# Interface mutations in a nanobody designed against a DUF1330 protein

The target was a bacterial protein containing a DUF1330 domain, and the binder was a nanobody (VHH).

Target sequence: MSEKTLMIVNAVLNPEEKEAFTYYSAQSTPLFKNAGAKPIGKYKITENIVGDKKLQVVVVMEFPNSQVITDVFESEAYKALLPFRDKAFINLNVYIGN

Starting nanobody: QWQLVESGGGLVQAGGSLRLSCTASGFPASSYPTGWYRQTAGNEREWVAFIFPSGGTLYADSVKGRFTISRDNAKNTVYLQMNSLKPEDTAVYYCAAVVHRRAGSSLVDAAYWGQGTPVTVSS

The two are predicted to dock like this:
Amino acid sequence: MSEKTLMIVNAVLNPEEKEAFTYYSAQSTPLFKNAGAKPIGKYKITENIVGDKKLQVVVVMEFPNSQVITDVFESEAYKALLPFRDKAFINLNVYIGN
Amino acid sequence: QWQLVESGGGLVQAGGSLRLSCTASGFPASSYPTGWYRQTAGNEREWVAFIFPSGGTLYADSVKGRFTISRDNAKNTVYLQMNSLKPEDTAVYYCAAVVHRRAGSSLVDAAYWGQGTPVTVSS
């Protein structure tokens, strides 16, 4: 079996910056879709069992390989969204896994 | 075609002020998030401030409280008022409009950039 490549997003939204989130979400989604993103799941976090770090949502997407993910994050189209990303989230972590 | 032209950069002493201007031609600046990036030699550009079509504003933490972004729709111009300038604000400042247009189902154009206006803050 070929190894799957996953992008895993752990997020806490900033409710005071909803306009920034709206622009980031709307403009970033087609960038990932064009790179071959297939949705695996979106998970609302309801409680912590161990640890004290806040987490609200986890999003998992599958991609053909890690290079297509890296290429999106290095693209000028994505970098133009950084003002919105930086304000939309209290915390945002994006991982590549398998 | 679509252009952004910056002006107002220069040399200023620490603690001083400058106002940068960015005039758009070919499109209304009020239709897109428009704002400022800055870049020092050997580093990636970092965003500074943006104004949304709604008039809502964003500021990088490093400039919040010192810089103010505004827009004059009649002049199609976005301003960055920079007060209490510090030597670390020394950079080339670029105006940018964030435009993600579609051609059919494909995303085209990501951002339009000016050529930059240098700002030097001496101690």

The site was largely helical and drew on two stretches of the target, from Glu17 to Asn34 and from Ala77 to Lys87. Residues were numbered sequentially along each chain, without an antibody numbering scheme.

All structures and effects on binding were computed rather than measured. Each variant was built on and compared with the baseline, the best design up to that point, and every mutation was in the nanobody.

## The CDR2 edge of the interface

The L58T mutation replaced a CDR2 leucine that lay against target Pro83, Phe84 and Lys87. Predicted binding fell far below the baseline. The variant could not be placed reliably on the target. Threonine is smaller and more polar than leucine, and probably covered this largely nonpolar patch poorly.

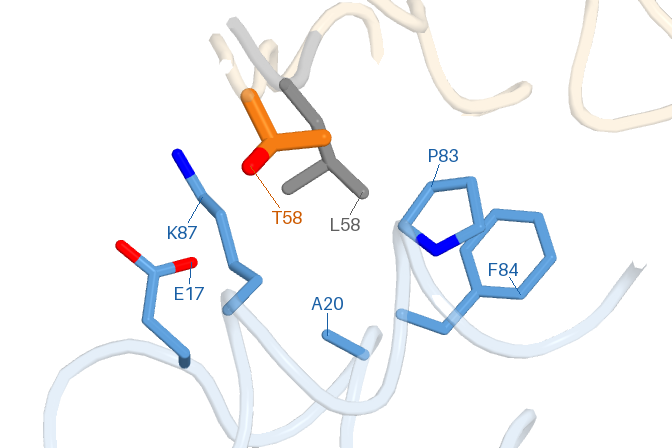
L58T is shown with the old side chain in gray, the new one in orange, and target residues including Pro83, Phe84 and Lys87 in blue. These views use one predicted model apiece and draw its polar contacts as dashes; the discussion ignores those that don't recur across predictions.

L58I exchanged the same leucine for its isomer. With this mutation, the nanobody was expected to bind about as before, and the baseline was retained. Ile58 still met target Pro83, Phe84 and Lys87, suggesting that nonpolar bulk mattered more here than where the side chain branched.

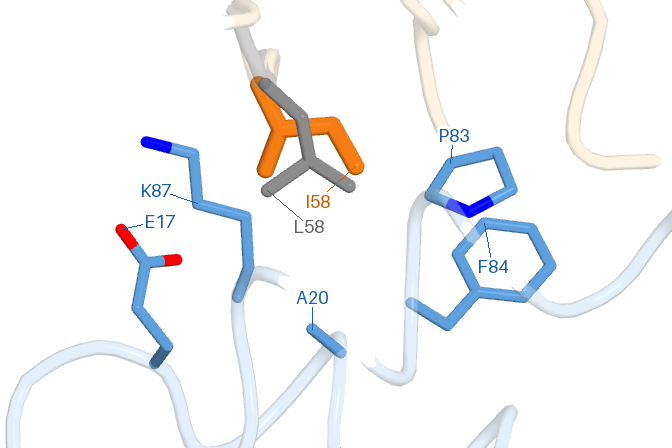
L58I is shown near target Pro83, Phe84 and Lys87.

## CDR3 and its neighbors

H100R+A110V altered two CDR3 residues: His100, which rested on target Gln27, and Ala110, which rested on target Ala77. The computed consequence was a large loss of binding. No dependable model of the complex emerged. Either the long, charged arginine or the bulkier valine could have fitted poorly, but their effects were not separated.

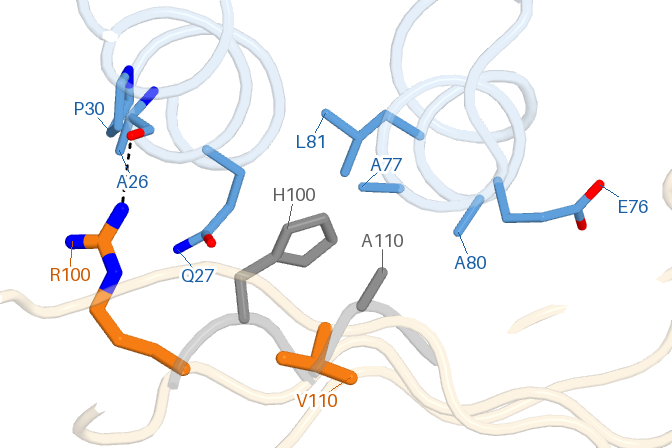
H100R+A110V is shown with target residues including Gln27, Ala77 and Leu81.

V98W placed tryptophan at a CDR3 position where valine had contacted target Ala80 and Phe84. This variant was predicted to bind the target less well. Its placement was uncertain, but the indole ring may have been too large for the space that valine occupied.

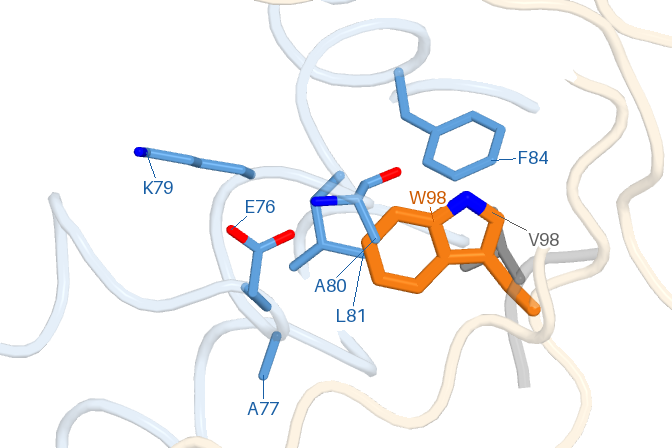
V98W is overlaid on the earlier design's pose, near target Ala80, Leu81 and Phe84.

S106L changed a CDR3 serine that had no consistent contact with the target. Given this mutation, the model anticipated improved binding, and the variant became the baseline. Leu106 made no consistent contact either. In the framework, Tyr37 lost a hydrogen bond to the backbone of target Ala80, Glu44 lost its salt bridge to target Lys79, and Lys64 no longer lay near the like charge of target Lys87. These mixed changes did not clearly explain the gain.

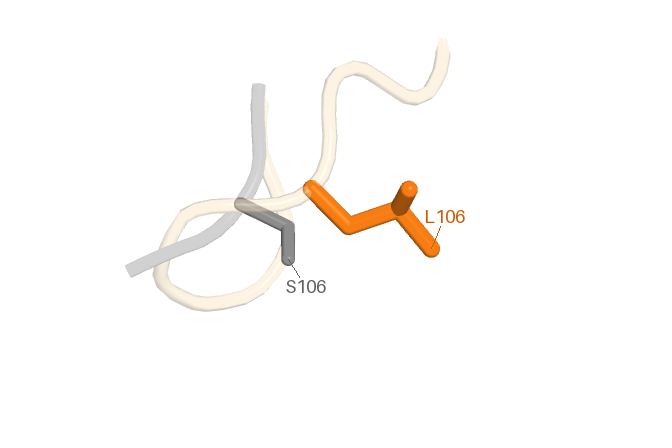
S106L is shown with no target residue near enough to be drawn.

P33V+H100R replaced Pro33 of CDR1, which sat against target Tyr23 and Phe84, together with His100, which now touched target Gln27 and Leu81 and hydrogen-bonded to the backbone of target Ala77. The change appeared to hurt predicted binding severely. No reliable binding geometry was obtained. Proline rings pack well against aromatic side chains, so that loss may have mattered, although the arginine could equally have been responsible.

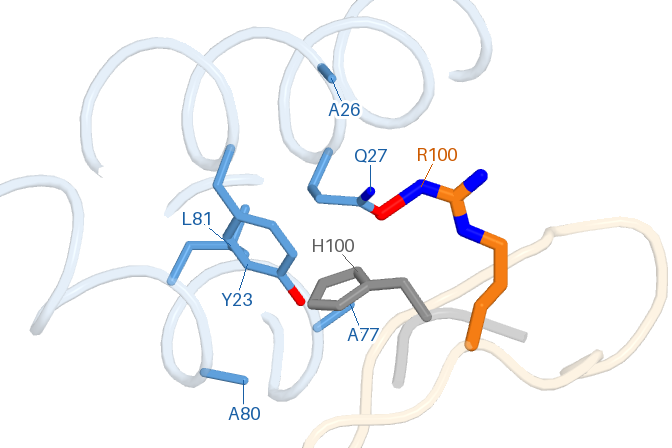
H100R is shown near target Gln27, Ala77 and Leu81.

## The CDR2 face

F52R+H100T combined another replacement of His100 with the removal of CDR2 Phe52, whose ring lay among target Glu19, Ala20, Tyr23 and Phe84. Modelled binding was sharply down relative to the baseline. The variant had no well-defined position on the target. Arginine could in principle pair with target Glu19, but its charge probably suited the otherwise nonpolar surroundings poorly. The contribution of Thr100 was not resolved.

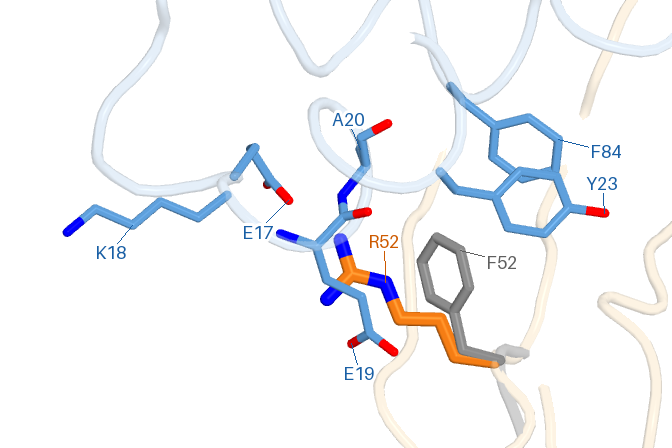
F52R is overlaid on the earlier design's pose, near target Glu19, Ala20, Tyr23 and Phe84.

F50I+L58I changed two CDR2 residues. In this baseline, Phe50 touched target Pro83, while Leu58 touched target Ala20, Phe84 and Lys87. With both mutations, the nanobody was predicted to bind more tightly, and both were carried forward. Each isoleucine contacted target Pro83 and Phe84, and Ile58 also reached target Lys87. Because L58I alone had been neutral earlier, a better fit of the compact Ile50 was a plausible cause, though the two may have acted together.

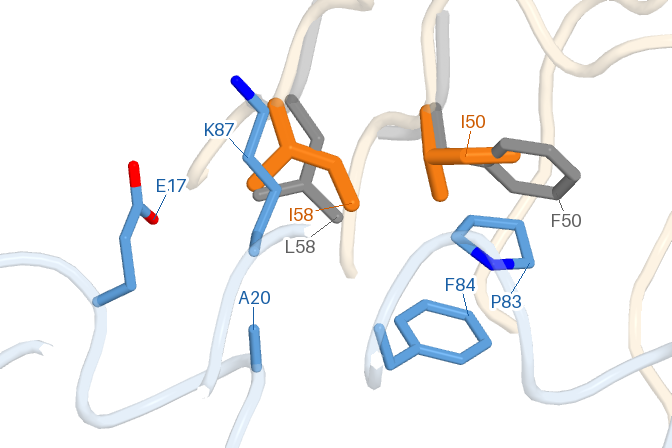
F50I+L58I is shown near target Pro83, Phe84 and Lys87.

Y59L replaced a CDR2 tyrosine whose backbone hydrogen-bonded to target Lys87. The consequence, as computed, was much weaker binding. The complex could not be modelled with confidence. Leucine offers the same backbone groups, so the original contact did not account for the loss.

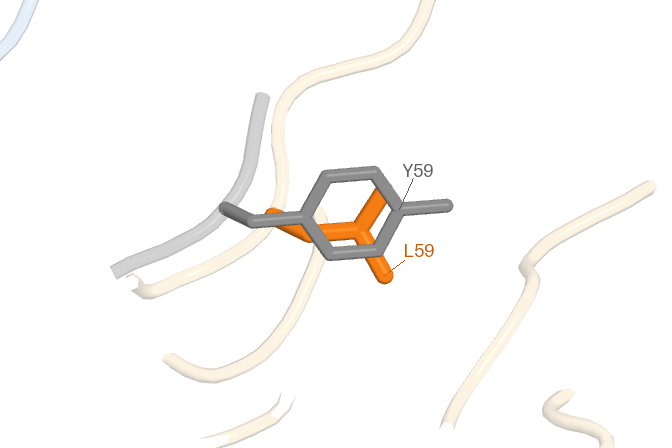
Y59L is shown with no target residue within drawing distance.

## Along CDR3 and across to CDR2

V99P introduced proline at a CDR3 position that had no persistent contact with the target. This variant was expected to bind far worse. Pro99 only grazed target Gln27, and the adjacent His100 lost its contacts with target Gln27, Ala77 and Leu81. Framework Tyr37 gained a hydrogen bond to the backbone of target Ala80, and Trp47 gained contact with target Leu82, but these did not compensate. Proline restricts the backbone and lacks an amide hydrogen, so it probably distorted this part of the loop.

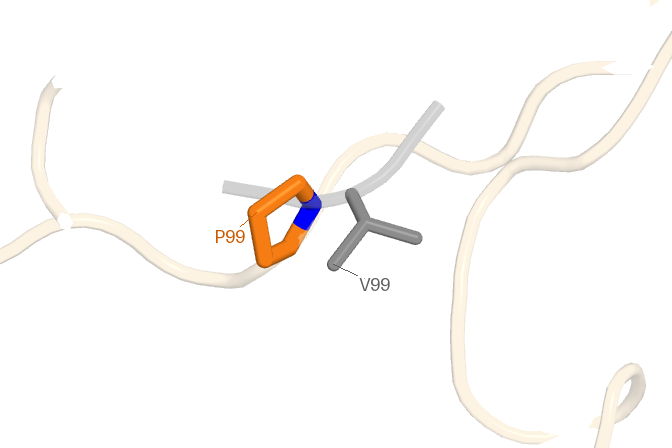
V99P is shown with no target residue close enough to appear.

D109P replaced a CDR3 aspartate that likewise had no regular partner on the target. Given this mutation, the model anticipated greatly improved binding, and the variant became the baseline. Pro109 settled against target Leu31, Ala77 and Leu81, and the neighboring Val108 gained contacts with target Leu31 and Ala77. His100 now hydrogen-bonded to target Gln27 instead of packing against it. Hydrogen bonds from His100 to the backbone of target Ala77, and from the Val98 backbone to target Tyr23, were lost. Exchanging a charge for a rigid, nonpolar ring probably allowed the loop to cover a hydrophobic patch, outweighing those losses.

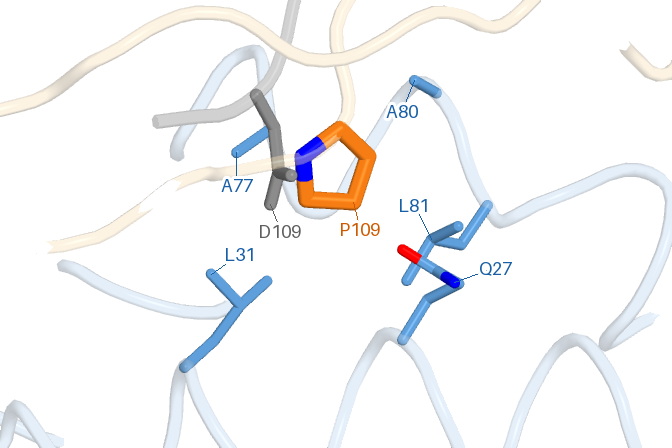
D109P is shown near target Leu31, Ala77 and Leu81.

F52I removed the CDR2 ring that contacted target Glu19, Ala20, Tyr23 and Phe84. In the prediction, this change was highly damaging. Ile52 retained only target Glu19 and Phe84. Elsewhere, Ile50 and Val98 lost target Phe84 and Tyr37 lost target Pro83, although Trp47 gained target Leu82. The broad aromatic ring therefore seemed to help seat the surrounding interface as well as making its own contacts.

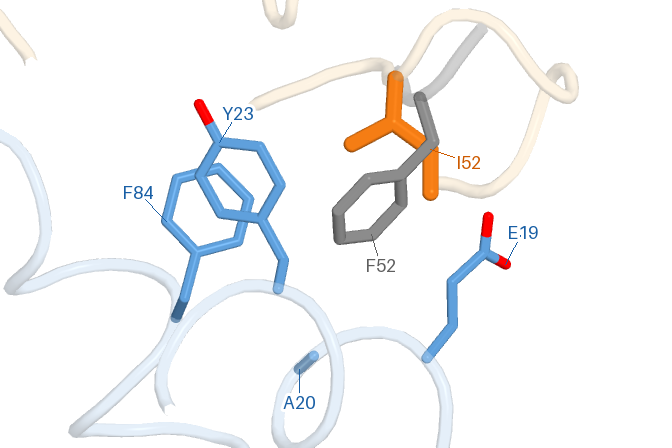
F52I is shown with target Glu19, Ala20, Tyr23 and Phe84.

## The rim of the interface

H100L replaced the CDR3 histidine that hydrogen-bonded to target Gln27. Predicted binding was down relative to the baseline. Leu100 and Pro109 both packed against that glutamine, while Ile58 lost contact with target Phe84. Nonpolar packing was apparently a poor substitute for a hydrogen bond to this polar residue.

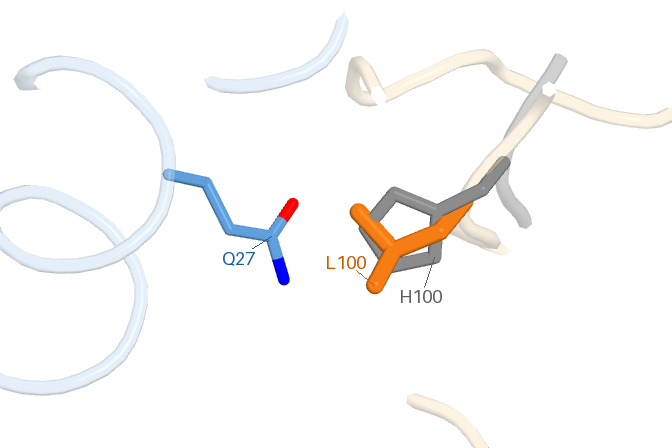
H100L is shown beside target Gln27.

S54F+V108A altered CDR2 Ser54, which hydrogen-bonded to target Glu19, and CDR3 Val108, which lay on target Leu31 and Ala77. With this pair, the nanobody was expected to bind less tightly. Both new residues made only marginal contact with those partners, although Leu106 now reached target Leu31. The missing hydrogen bond, the reduced hydrophobic cover or both may have caused the decline.

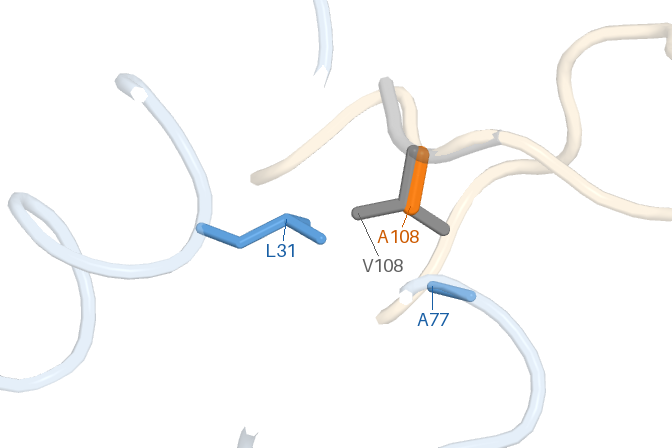
V108A is shown with target Leu31 and Ala77.

A110F enlarged a CDR3 alanine that only brushed target Ala80. The computed result was that binding roughly held, and the mutation was not retained. Phe110 made similarly slight contact with target Ala80, suggesting that the added ring found little to pack against.

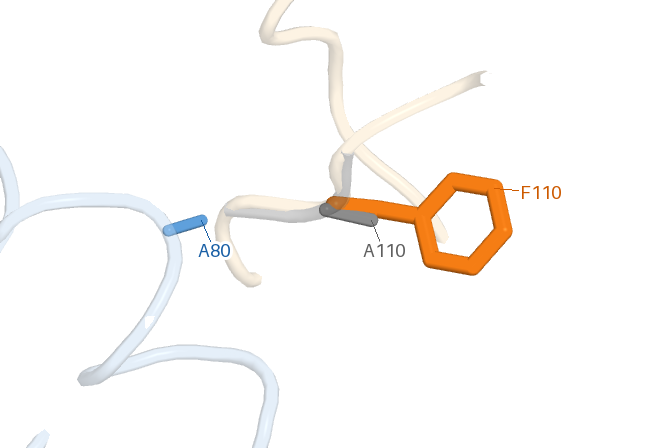
A110F is shown beside target Ala80.

Y59D replaced the CDR2 tyrosine that bonded through its backbone to target Lys87. This variant was predicted to bind about as well as the baseline, which stayed in place. Asp59 preserved the backbone hydrogen bond. The aromatic ring thus appeared dispensable, but the contacts did not reveal why aspartate was tolerated here when leucine had not been on an earlier baseline.

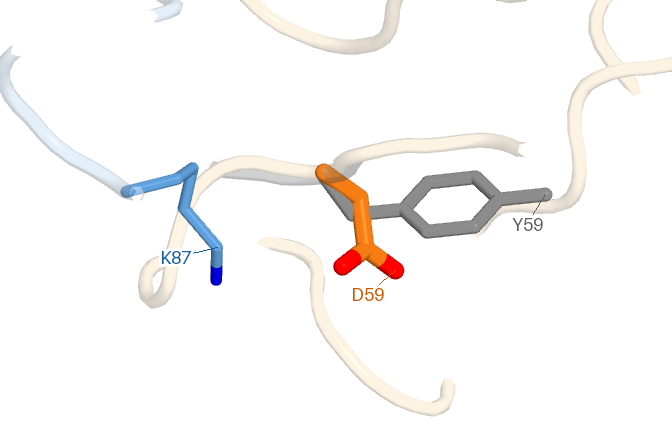
Y59D is shown beside target Lys87.

## CDR1 and CDR2 at the aromatic patch

P33G+F52P replaced two residues that both contacted target Tyr23 and Phe84, with Phe52 also meeting target Glu19 and Ala20. The change appeared to weaken modelled binding greatly. No trustworthy arrangement of the complex was found. Both mutations removed packing surface and could have reshaped their loops, so neither could be singled out.

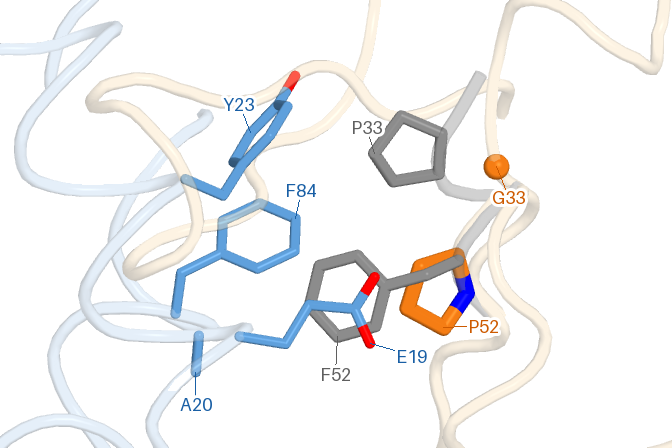
P33G+F52P is overlaid on the earlier design's pose, with target Glu19, Ala20, Tyr23 and Phe84.

## The interface as a whole

The best design carried F50I+L58I+S106L+D109P. It had a confidently modelled interface and was predicted to bind far better than the starting nanobody.

Best design: QWQLVESGGGLVQAGGSLRLSCTASGFPASSYPTGWYRQTAGNEREWVAIIFPSGGTIYADSVKGRFTISRDNAKNTVYLQMNSLKPEDTAVYYCAAVVHRRAGSLLVPAAYWGQGTPVTVSS

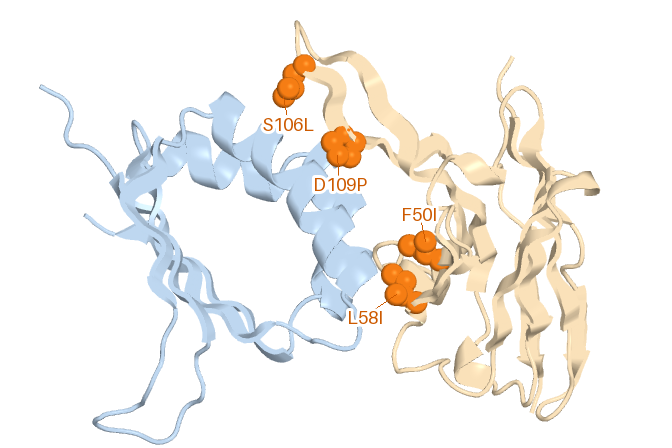
The whole final complex is shown with the target in pale blue, the nanobody in pale orange and the side chains that differ from the start as orange spheres.

The predictions favored a binder that covered two hydrophobic areas of the target. Around target Tyr23, Pro83 and Phe84, they favored an aromatic ring at nanobody position 52, isoleucines at 50 and 58, and a compact valine at 98. Pro33 and the framework residues Tyr37 and Trp47 completed this surface, although none was varied alone. At target Leu31, Ala77 and Leu81, they favored Pro109, with the nonpolar Val108 alongside. Leucine was also preferred at position 106 and touched target Asn34 in the final model.

Polar contacts bordered these areas. A hydrogen-bonding histidine was favored at position 100, opposite target Gln27. The best design also retained Ser54 opposite target Glu19, a hydrogen bond from Trp47 to target Asp86, and both Asp61 and the backbone of residue 59 engaged with target Lys87.

The predictions argued against a small polar residue at 58, loss of the ring at 52, tryptophan at 98, proline at 99, and leucine at 59 or 100. Extra bulk at 110 brought no benefit. Overall, they favored nonpolar side chains sized to the target's hydrophobic patches, with hydrogen-bonding partners kept along the polar rim.